# Shaping a minibinder against Cas2

The surface this binder covers on Cas2, a CRISPR-associated endoribonuclease from Methanosarcina, is a patch of beta strands bearing tryptophan, isoleucine and leucine side chains. Loops, a short helical stretch and several charged residues border it.

Target sequence: MLLWLIYDITDNSLRYRVCETCKDFGLFRVQKSVFFGELDADKTASILDKMEDILNDENKTEHDSVLILPVCRACLSKMLAAGRMFDAGLYTDRECVILG

Starting minibinder, 63 residues: SSFEELLRALAESMKEMVKEGMSKEQAYLFMEIFANVMGEDADEENKKLVEKFMKEFEEFLNQ

The two are predicted to dock like this:
């Protein structure tokens, strides 16, 4: 599944752990706190579980969040035209997930 | 610019989820997080772009 992962986390230590988790799963950082990439079903479930564990912490605030957004067809076409970091022709209609 | 292209891509993903049944409450939460993340450390030109896309998304939600 092609997806965006976007996070807004106050605590520096928790934010670092989320950022490193994204990198460990092979997502590409496209902006501060914005990652993009492809995860199969097993890895998608695993990153969700990992993010949930990270957010289960006394330093989490009620406004901290991790969003996972499926890639829309228009977004995919625009990125392929830019010719940068994404595999051609991939598309998914995965459900959005909000953790926080 | 590449920043504007990223904003457009993210905004279109959010609009598509709303069309597929995301509640307005979830959409407003996404919009708030989106604005916070994309506006952080942005220069004046890019902050204006964030505000433009946020206004357009709010108009989309209210249609």
């Amino acid at each position: 599944m092609l997806l965006w992962l976007i996070y807004d986390i106050t605590d520096n230590s928790l934010r670092y752990r989320v950022c490193e988790t994204c990198k460990d799963f092979g997502l590409f950082r496209v902006q501060k706190s914005v990652f993009f990439g492809e995860l199969d079903a097993d890895k998608t479930a695993s990153i969700l579980d990992k993010m949930e564990d990270i957010l289960n912490d006394e330093n989490k605030t009620e406004h901290d969040s991790v969003l996972i957004l499926p890639v829309c067809r228009a977004c995919l076409s625009k990125m392929l035209a830019a010719g940068r970091m994404f595999d051609a022709g991939l598309y998914t209609d995965r459900e959005c997930v909000i953790l926080g | 610019s590449s920043f504007e292209e990223l904003l457009r891509a993210l905004a279109e993903s959010m609009k598509e989820m709303v069309k597929e049944g995301m509640s307005k409450e979830q959409a407003y939460l996404f919009m708030e997080i989106f604005a916070n993340v994309m506006g952080e450390d942005a220069d004046e030109e890019n902050k204006k772009l964030v505000e433009k896309f946020m206004k357009e998304f709010e108009e989309f939600l209210n249609q």

Two binder helices cover the patch. The first lies over target Trp4, Leu69 and Cys72, while the second reaches target Ile98, Leu67 and Lys32. Every structure and binding outcome here comes from computer models of the complex, and none has been measured. Each design is made from, and compared with, the current lead, meaning the best design so far.

1. Changing Asn36 to Met, in the binder's second helix, gives a design that ranks worse. Asn36 only grazes target Asp8, and with methionine the binder cannot be placed reliably. A longer, nonpolar side chain may suit that acidic neighbour poorly, but there is no dependable structure to check.

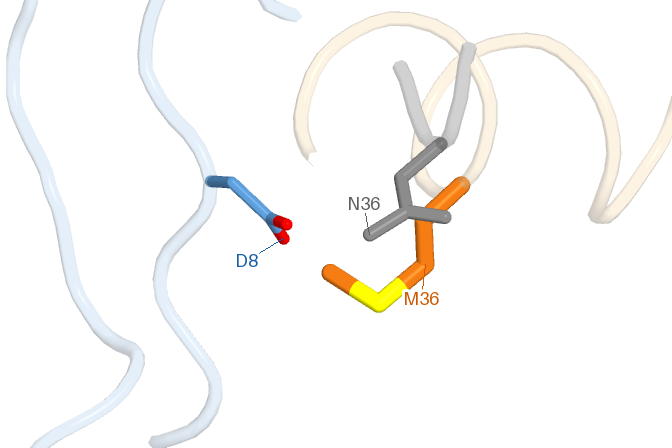
Asn36 to Met near target Asp8, with the variant laid onto the earlier pose, the old side chain in gray, the new one in orange and the target in blue. Dashes in these pictures mark polar contacts in a single prediction; only those that persist from model to model count as bonds in the text.

2. Ile33 to Ala, also in the second helix, reduces predicted binding. Isoleucine rests against target Leu67, whereas the alanine design finds no convincing position on the target. A methyl group is probably too small to maintain this hydrophobic contact.

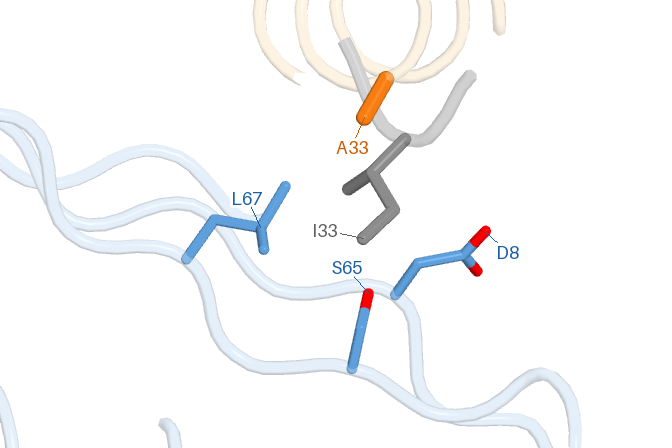
Ile33 to Ala, with target Asp8, Ser65 and Leu67.

3. With Asp41 to His, in the loop after the second helix, the design ranks lower. Aspartate forms a salt bridge with target Lys32, which a mostly neutral histidine cannot replace. The modelled binding arrangement becomes uncertain, suggesting that the charge pair helps position the binder.

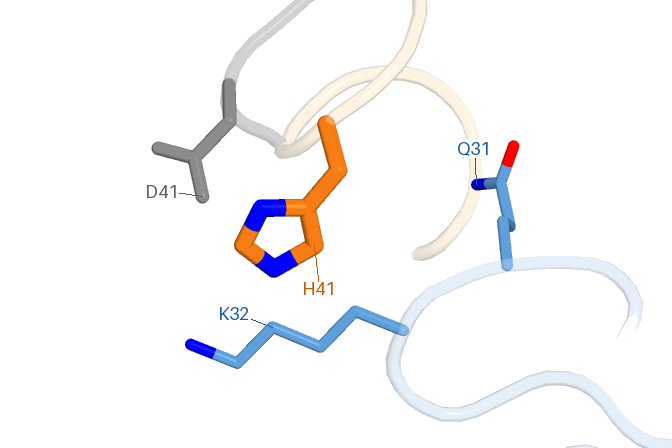
Asp41 to His, with target Gln31 and Lys32.

4. Arg8 to Leu, in the first helix, leaves predicted binding about the same. Arginine brushes target Lys78, and leucine settles against it more fully. Neither the added contact nor the removal of a positive charge near the lysine brings a clear benefit, so Arg8 stays.

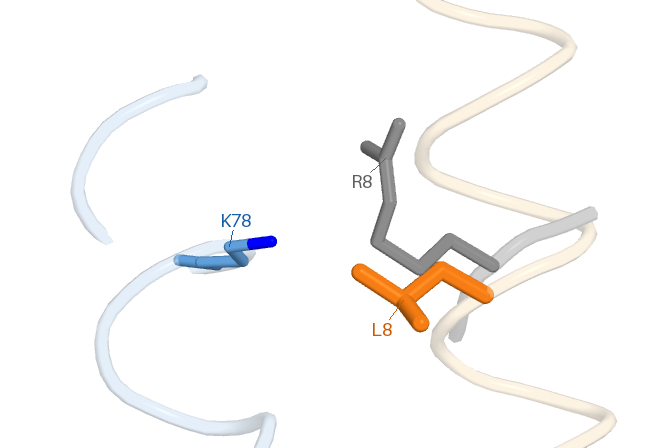
Arg8 to Leu beside target Lys78.

5. Substituting Leu6 to Asn in the first helix hardly moves the ranking. Leucine lies against target Trp4, Val30 and Gln31, while the polar asparagine only skims them. The contacts do not explain why this loosening is tolerated. Leu6 is retained.

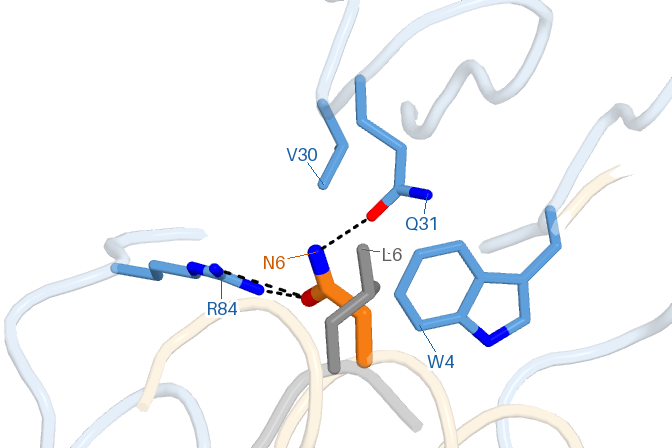
Leu6 to Asn, with target Trp4, Val30, Gln31 and Arg84.

6. Leu29 to Met, in the second helix, ranks about level with the current lead, still the starting design. Both side chains lean on target Ile98, and their similar size and hydrophobicity probably make them interchangeable. The substitution is not kept.

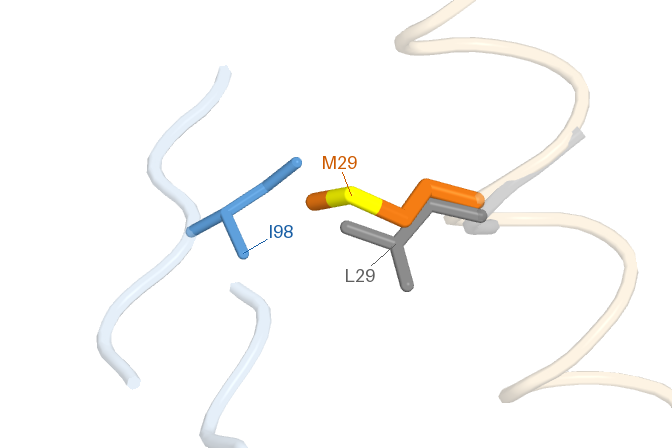
Leu29 to Met beside target Ile98.

7. Leu10 to Ile, in the first helix, is predicted to boost binding greatly, and this design becomes the current lead. Both residues contact target Trp4 and Ile6, while binder Val37 loses its contact with target Ser33. Isoleucine branches closer to the backbone and may fit the strand surface better, though the contacts alone do not explain so large a gain.

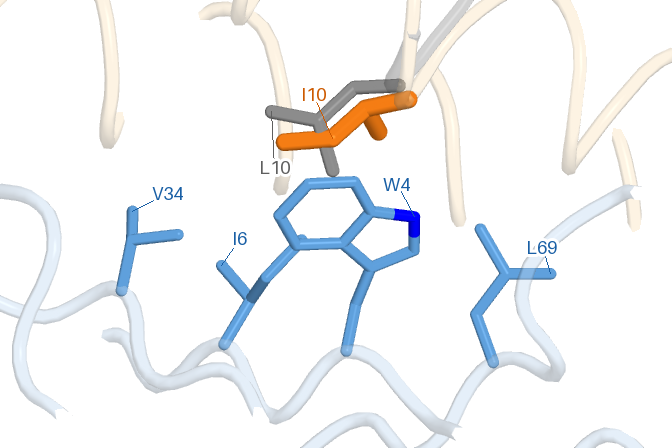
Leu10 to Ile, with target Trp4, Ile6, Val34 and Leu69.

8. Ala9 to Gly and Glu20 to Arg, made together in the first helix, rank worse. Glycine gives up most of alanine's contact with target Trp4, and Arg20 loses the glutamate's faint contact with target Arg94. Binder Glu16 also lets go of target Cys72 and Arg73. Glycine may loosen the helix, or arginine may be unwelcome near a positive residue, but the effects cannot be separated.

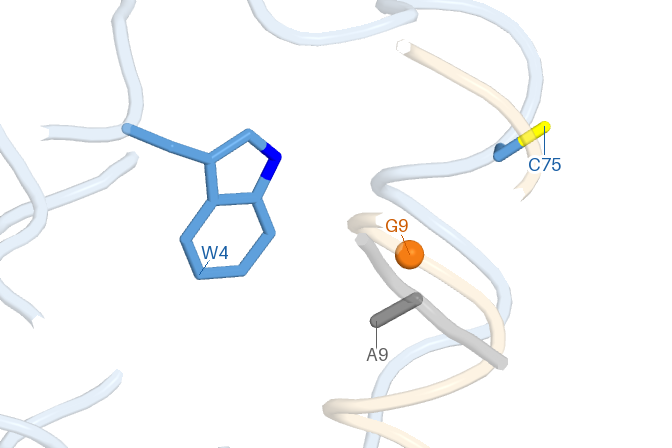
Ala9 to Gly, with target Trp4 and Cys75.

9. The design carrying Ser13 to Asp, in the first helix, is expected to be a weaker binder. Aspartate keeps serine's hydrogen bonds to target Trp4 and the Cys72 backbone, and still touches target Leu69 and Val71. Elsewhere, binder Ile10 loses target Ile6. Burying a charge among these largely nonpolar neighbours is a plausible cost.

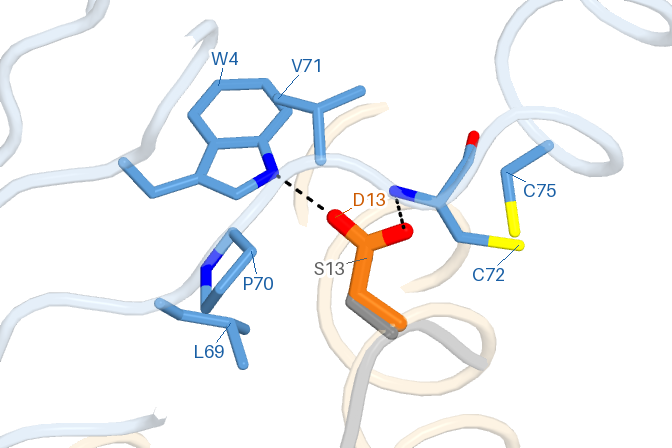
Ser13 to Asp among target Trp4, Leu69, Val71 and Cys72.

10. Phe3 to Thr in the first helix, combined with Gln26 to Val in the second, ranks far lower. Threonine scarcely reaches target Gln31, where the phenylalanine ring rests. Gln26 lightly touches target Cys96 and Ile98, and valine grazes only the latter. Binder Ser13 also loses its hydrogen bond to target Trp4. Either smaller side chain, or both, could be responsible.

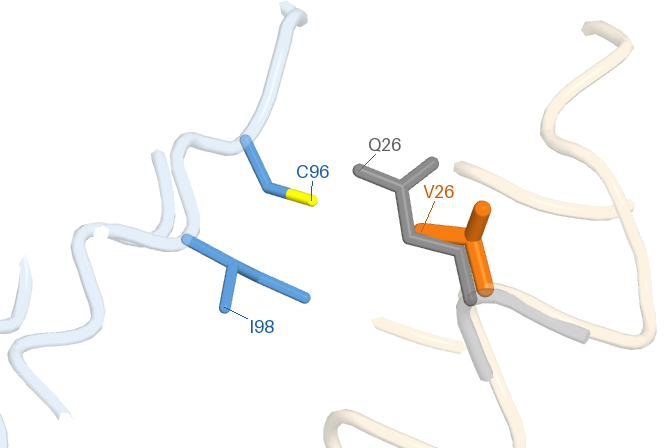
Gln26 to Val, with target Cys96 and Ile98.

11. Pairing Glu16 to Ile in the first helix with Leu29 to Trp in the second sharply reduces predicted binding. Isoleucine stays against target Cys72 but gives up glutamate's salt bridge with target Arg94 and hydrogen bond to the Arg73 backbone. Tryptophan, like leucine, meets target Ile98. Its bulk or the branched, nonpolar side chain at position 16 could be at fault.

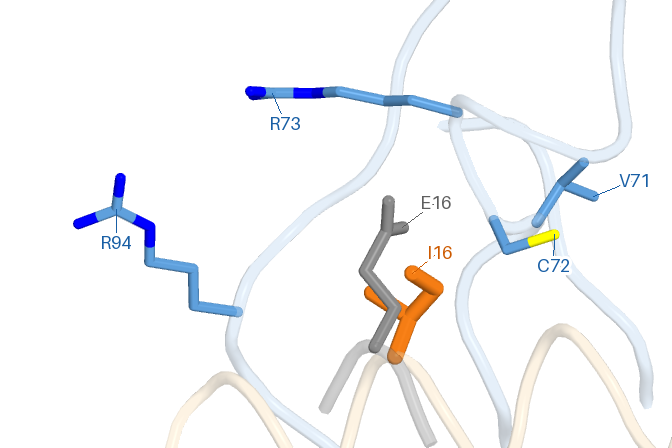
Glu16 to Ile, with target Cys72, Arg73 and Arg94.

12. After Glu16 to Gln alone, predicted binding is essentially unchanged, and Glu16 stays. Glutamine keeps none of the contacts with target Cys72, Arg73 or Arg94, while binder Ser13 gains a hydrogen bond to the backbone of target Pro70. The salt bridge therefore looks dispensable, and its loss alone is unlikely to explain the previous design.

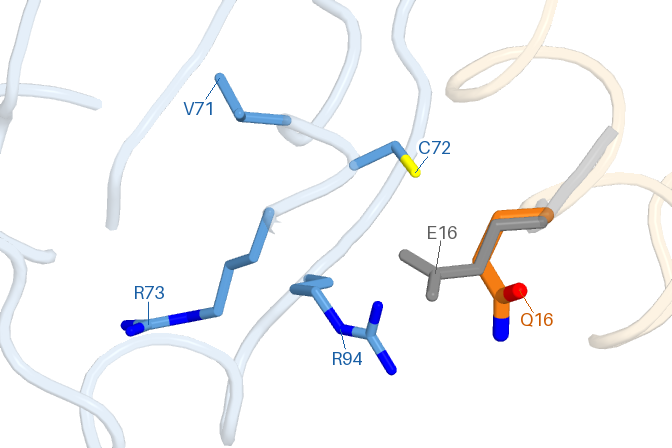
Glu16 to Gln, with target Cys72, Arg73 and Arg94.

13. Tyr28 to Arg, in the second helix, ranks better and joins Ile10 in the current lead. Neither residue makes lasting contact with the target. Elsewhere, binder Leu6 gains target Val34, binder Phe34 gains target Ile6, and binder Met17 loses target Leu69. The benefit may be indirect, through a shift in how the helices sit.

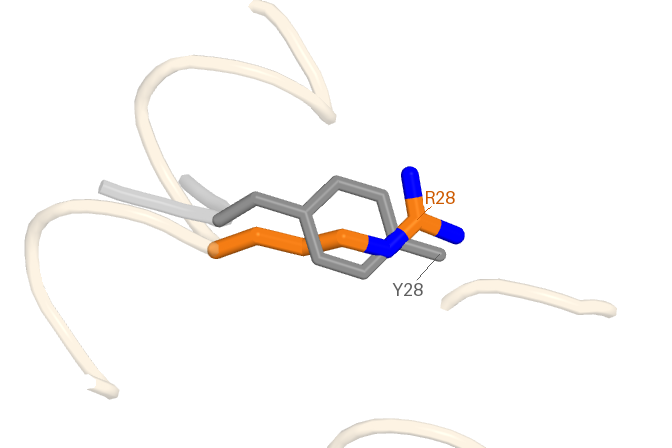
Tyr28 to Arg, with no target residue close enough to draw.

14. Ser13 to Phe, in the first helix, is predicted to diminish binding greatly. Serine tucks against target Leu69 and hydrogen-bonds to target Trp4 and the Cys72 backbone. With phenylalanine, no reliable complex emerges, most likely because this tight site has no room for a ring.

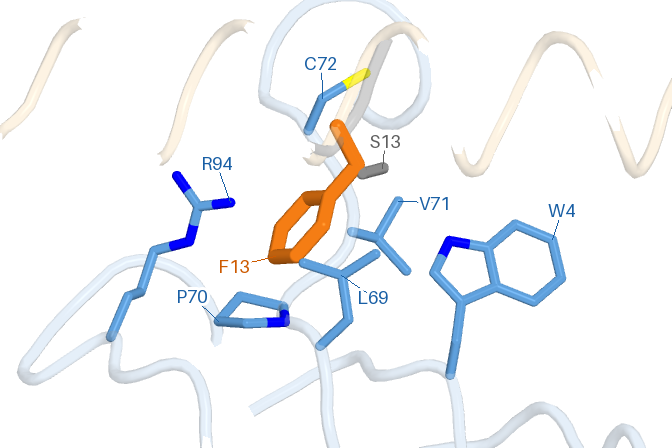
Ser13 to Phe laid onto the earlier pose, among target Trp4, Leu69, Pro70 and Cys72.

15. With Ile33 to Thr in the second helix, the design ranks far worse. Isoleucine touches target Ser65 and Leu67, and threonine keeps only Leu67. Binder Glu16 and Glu20 also lose salt bridges with target Arg73. Together with the alanine result, this suggests that position 33 needs a sizeable hydrophobic side chain.

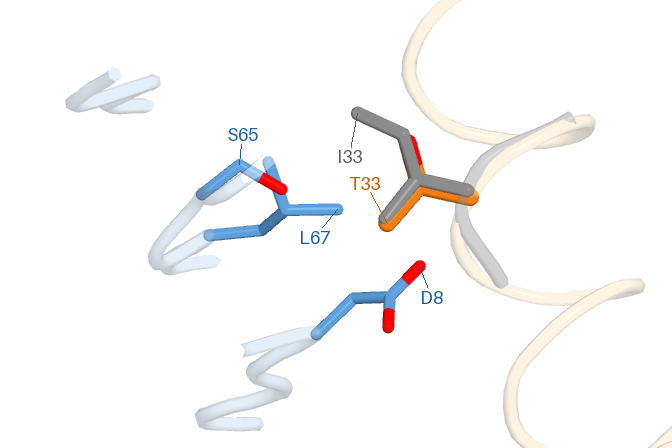
Ile33 to Thr, with target Asp8, Ser65 and Leu67.

16. Met17 to His in the first helix and Leu29 to Arg in the second improve predicted binding, and both enter the current lead. Histidine keeps methionine's contacts with target Pro70 and Cys96, adds Leu69, and hydrogen-bonds to the Pro70 backbone. Leu29 has no consistent partner by this stage, whereas arginine lies along target Ile98 and hydrogen-bonds to the Gly100 backbone. Either could supply the gain, which comes despite binder Ser13 losing its hydrogen bonds.

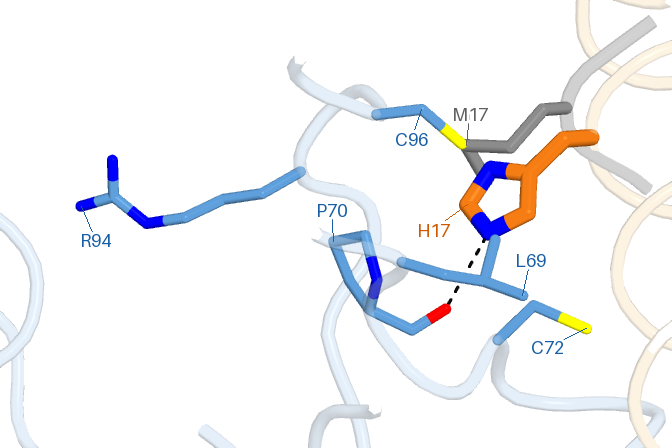
Met17 to His, with target Leu69, Pro70 and Cys96.

17. Arg29 to Tyr, in the second helix, ranks lower, so arginine stays. Tyrosine holds neither the contact with target Ile98 nor the hydrogen bond to target Gly100. Arginine's flexible stem and hydrogen-bonding tip seem to reach this site in a way the rigid ring does not.

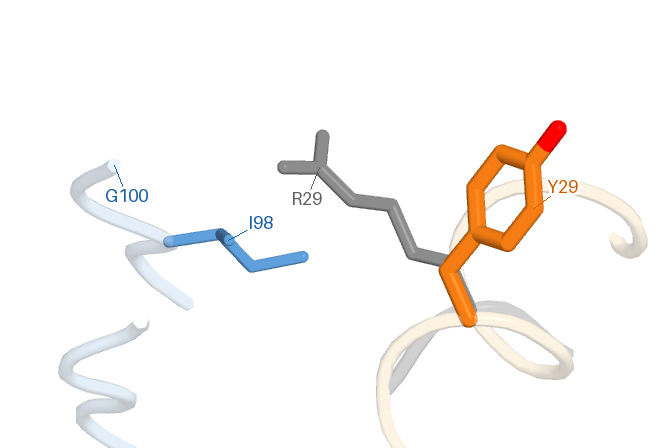
Arg29 to Tyr, with target Ile98 and Gly100.

The best overall is design 16, which carries Leu10 to Ile, Met17 to His, Tyr28 to Arg and Leu29 to Arg. It ranks far better than the start, and its interface is predicted with confidence.

Final sequence: SSFEELLRAIAESMKEHVKEGMSKEQARRFMEIFANVMGEDADEENKKLVEKFMKEFEEFLNQ

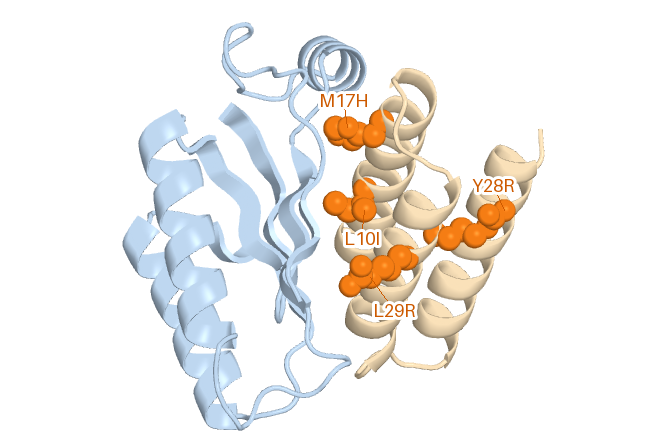
The whole final complex, with the target in pale blue, the binder in pale orange and the side chains that differ from the start as orange spheres.

For this target, the predictions favor a hydrophobic centre with polar contacts around it. Binder Ile10, preferred over leucine, covers target Trp4 and Leu69, and binder Ile33 covers target Leu67. The binder's Met14, Phe30, Phe34 and Val37 fill out this surface, though none is varied here. Position 13 does best with the small, neutral serine.

At the edges, the models favor binder Asp41 opposite target Lys32, along with His17 and Arg29, which combine side-chain packing with hydrogen bonds to the target backbone. Binder Arg28 is favored without direct contact, while positions 6 and 8 each tolerate the substitution tried, and position 16 accepts glutamine.

The predictions argue against a charge or bulky ring at position 13, a smaller or polar residue at 33, tyrosine at 29, methionine at 36, and replacing the acid at 41 with histidine.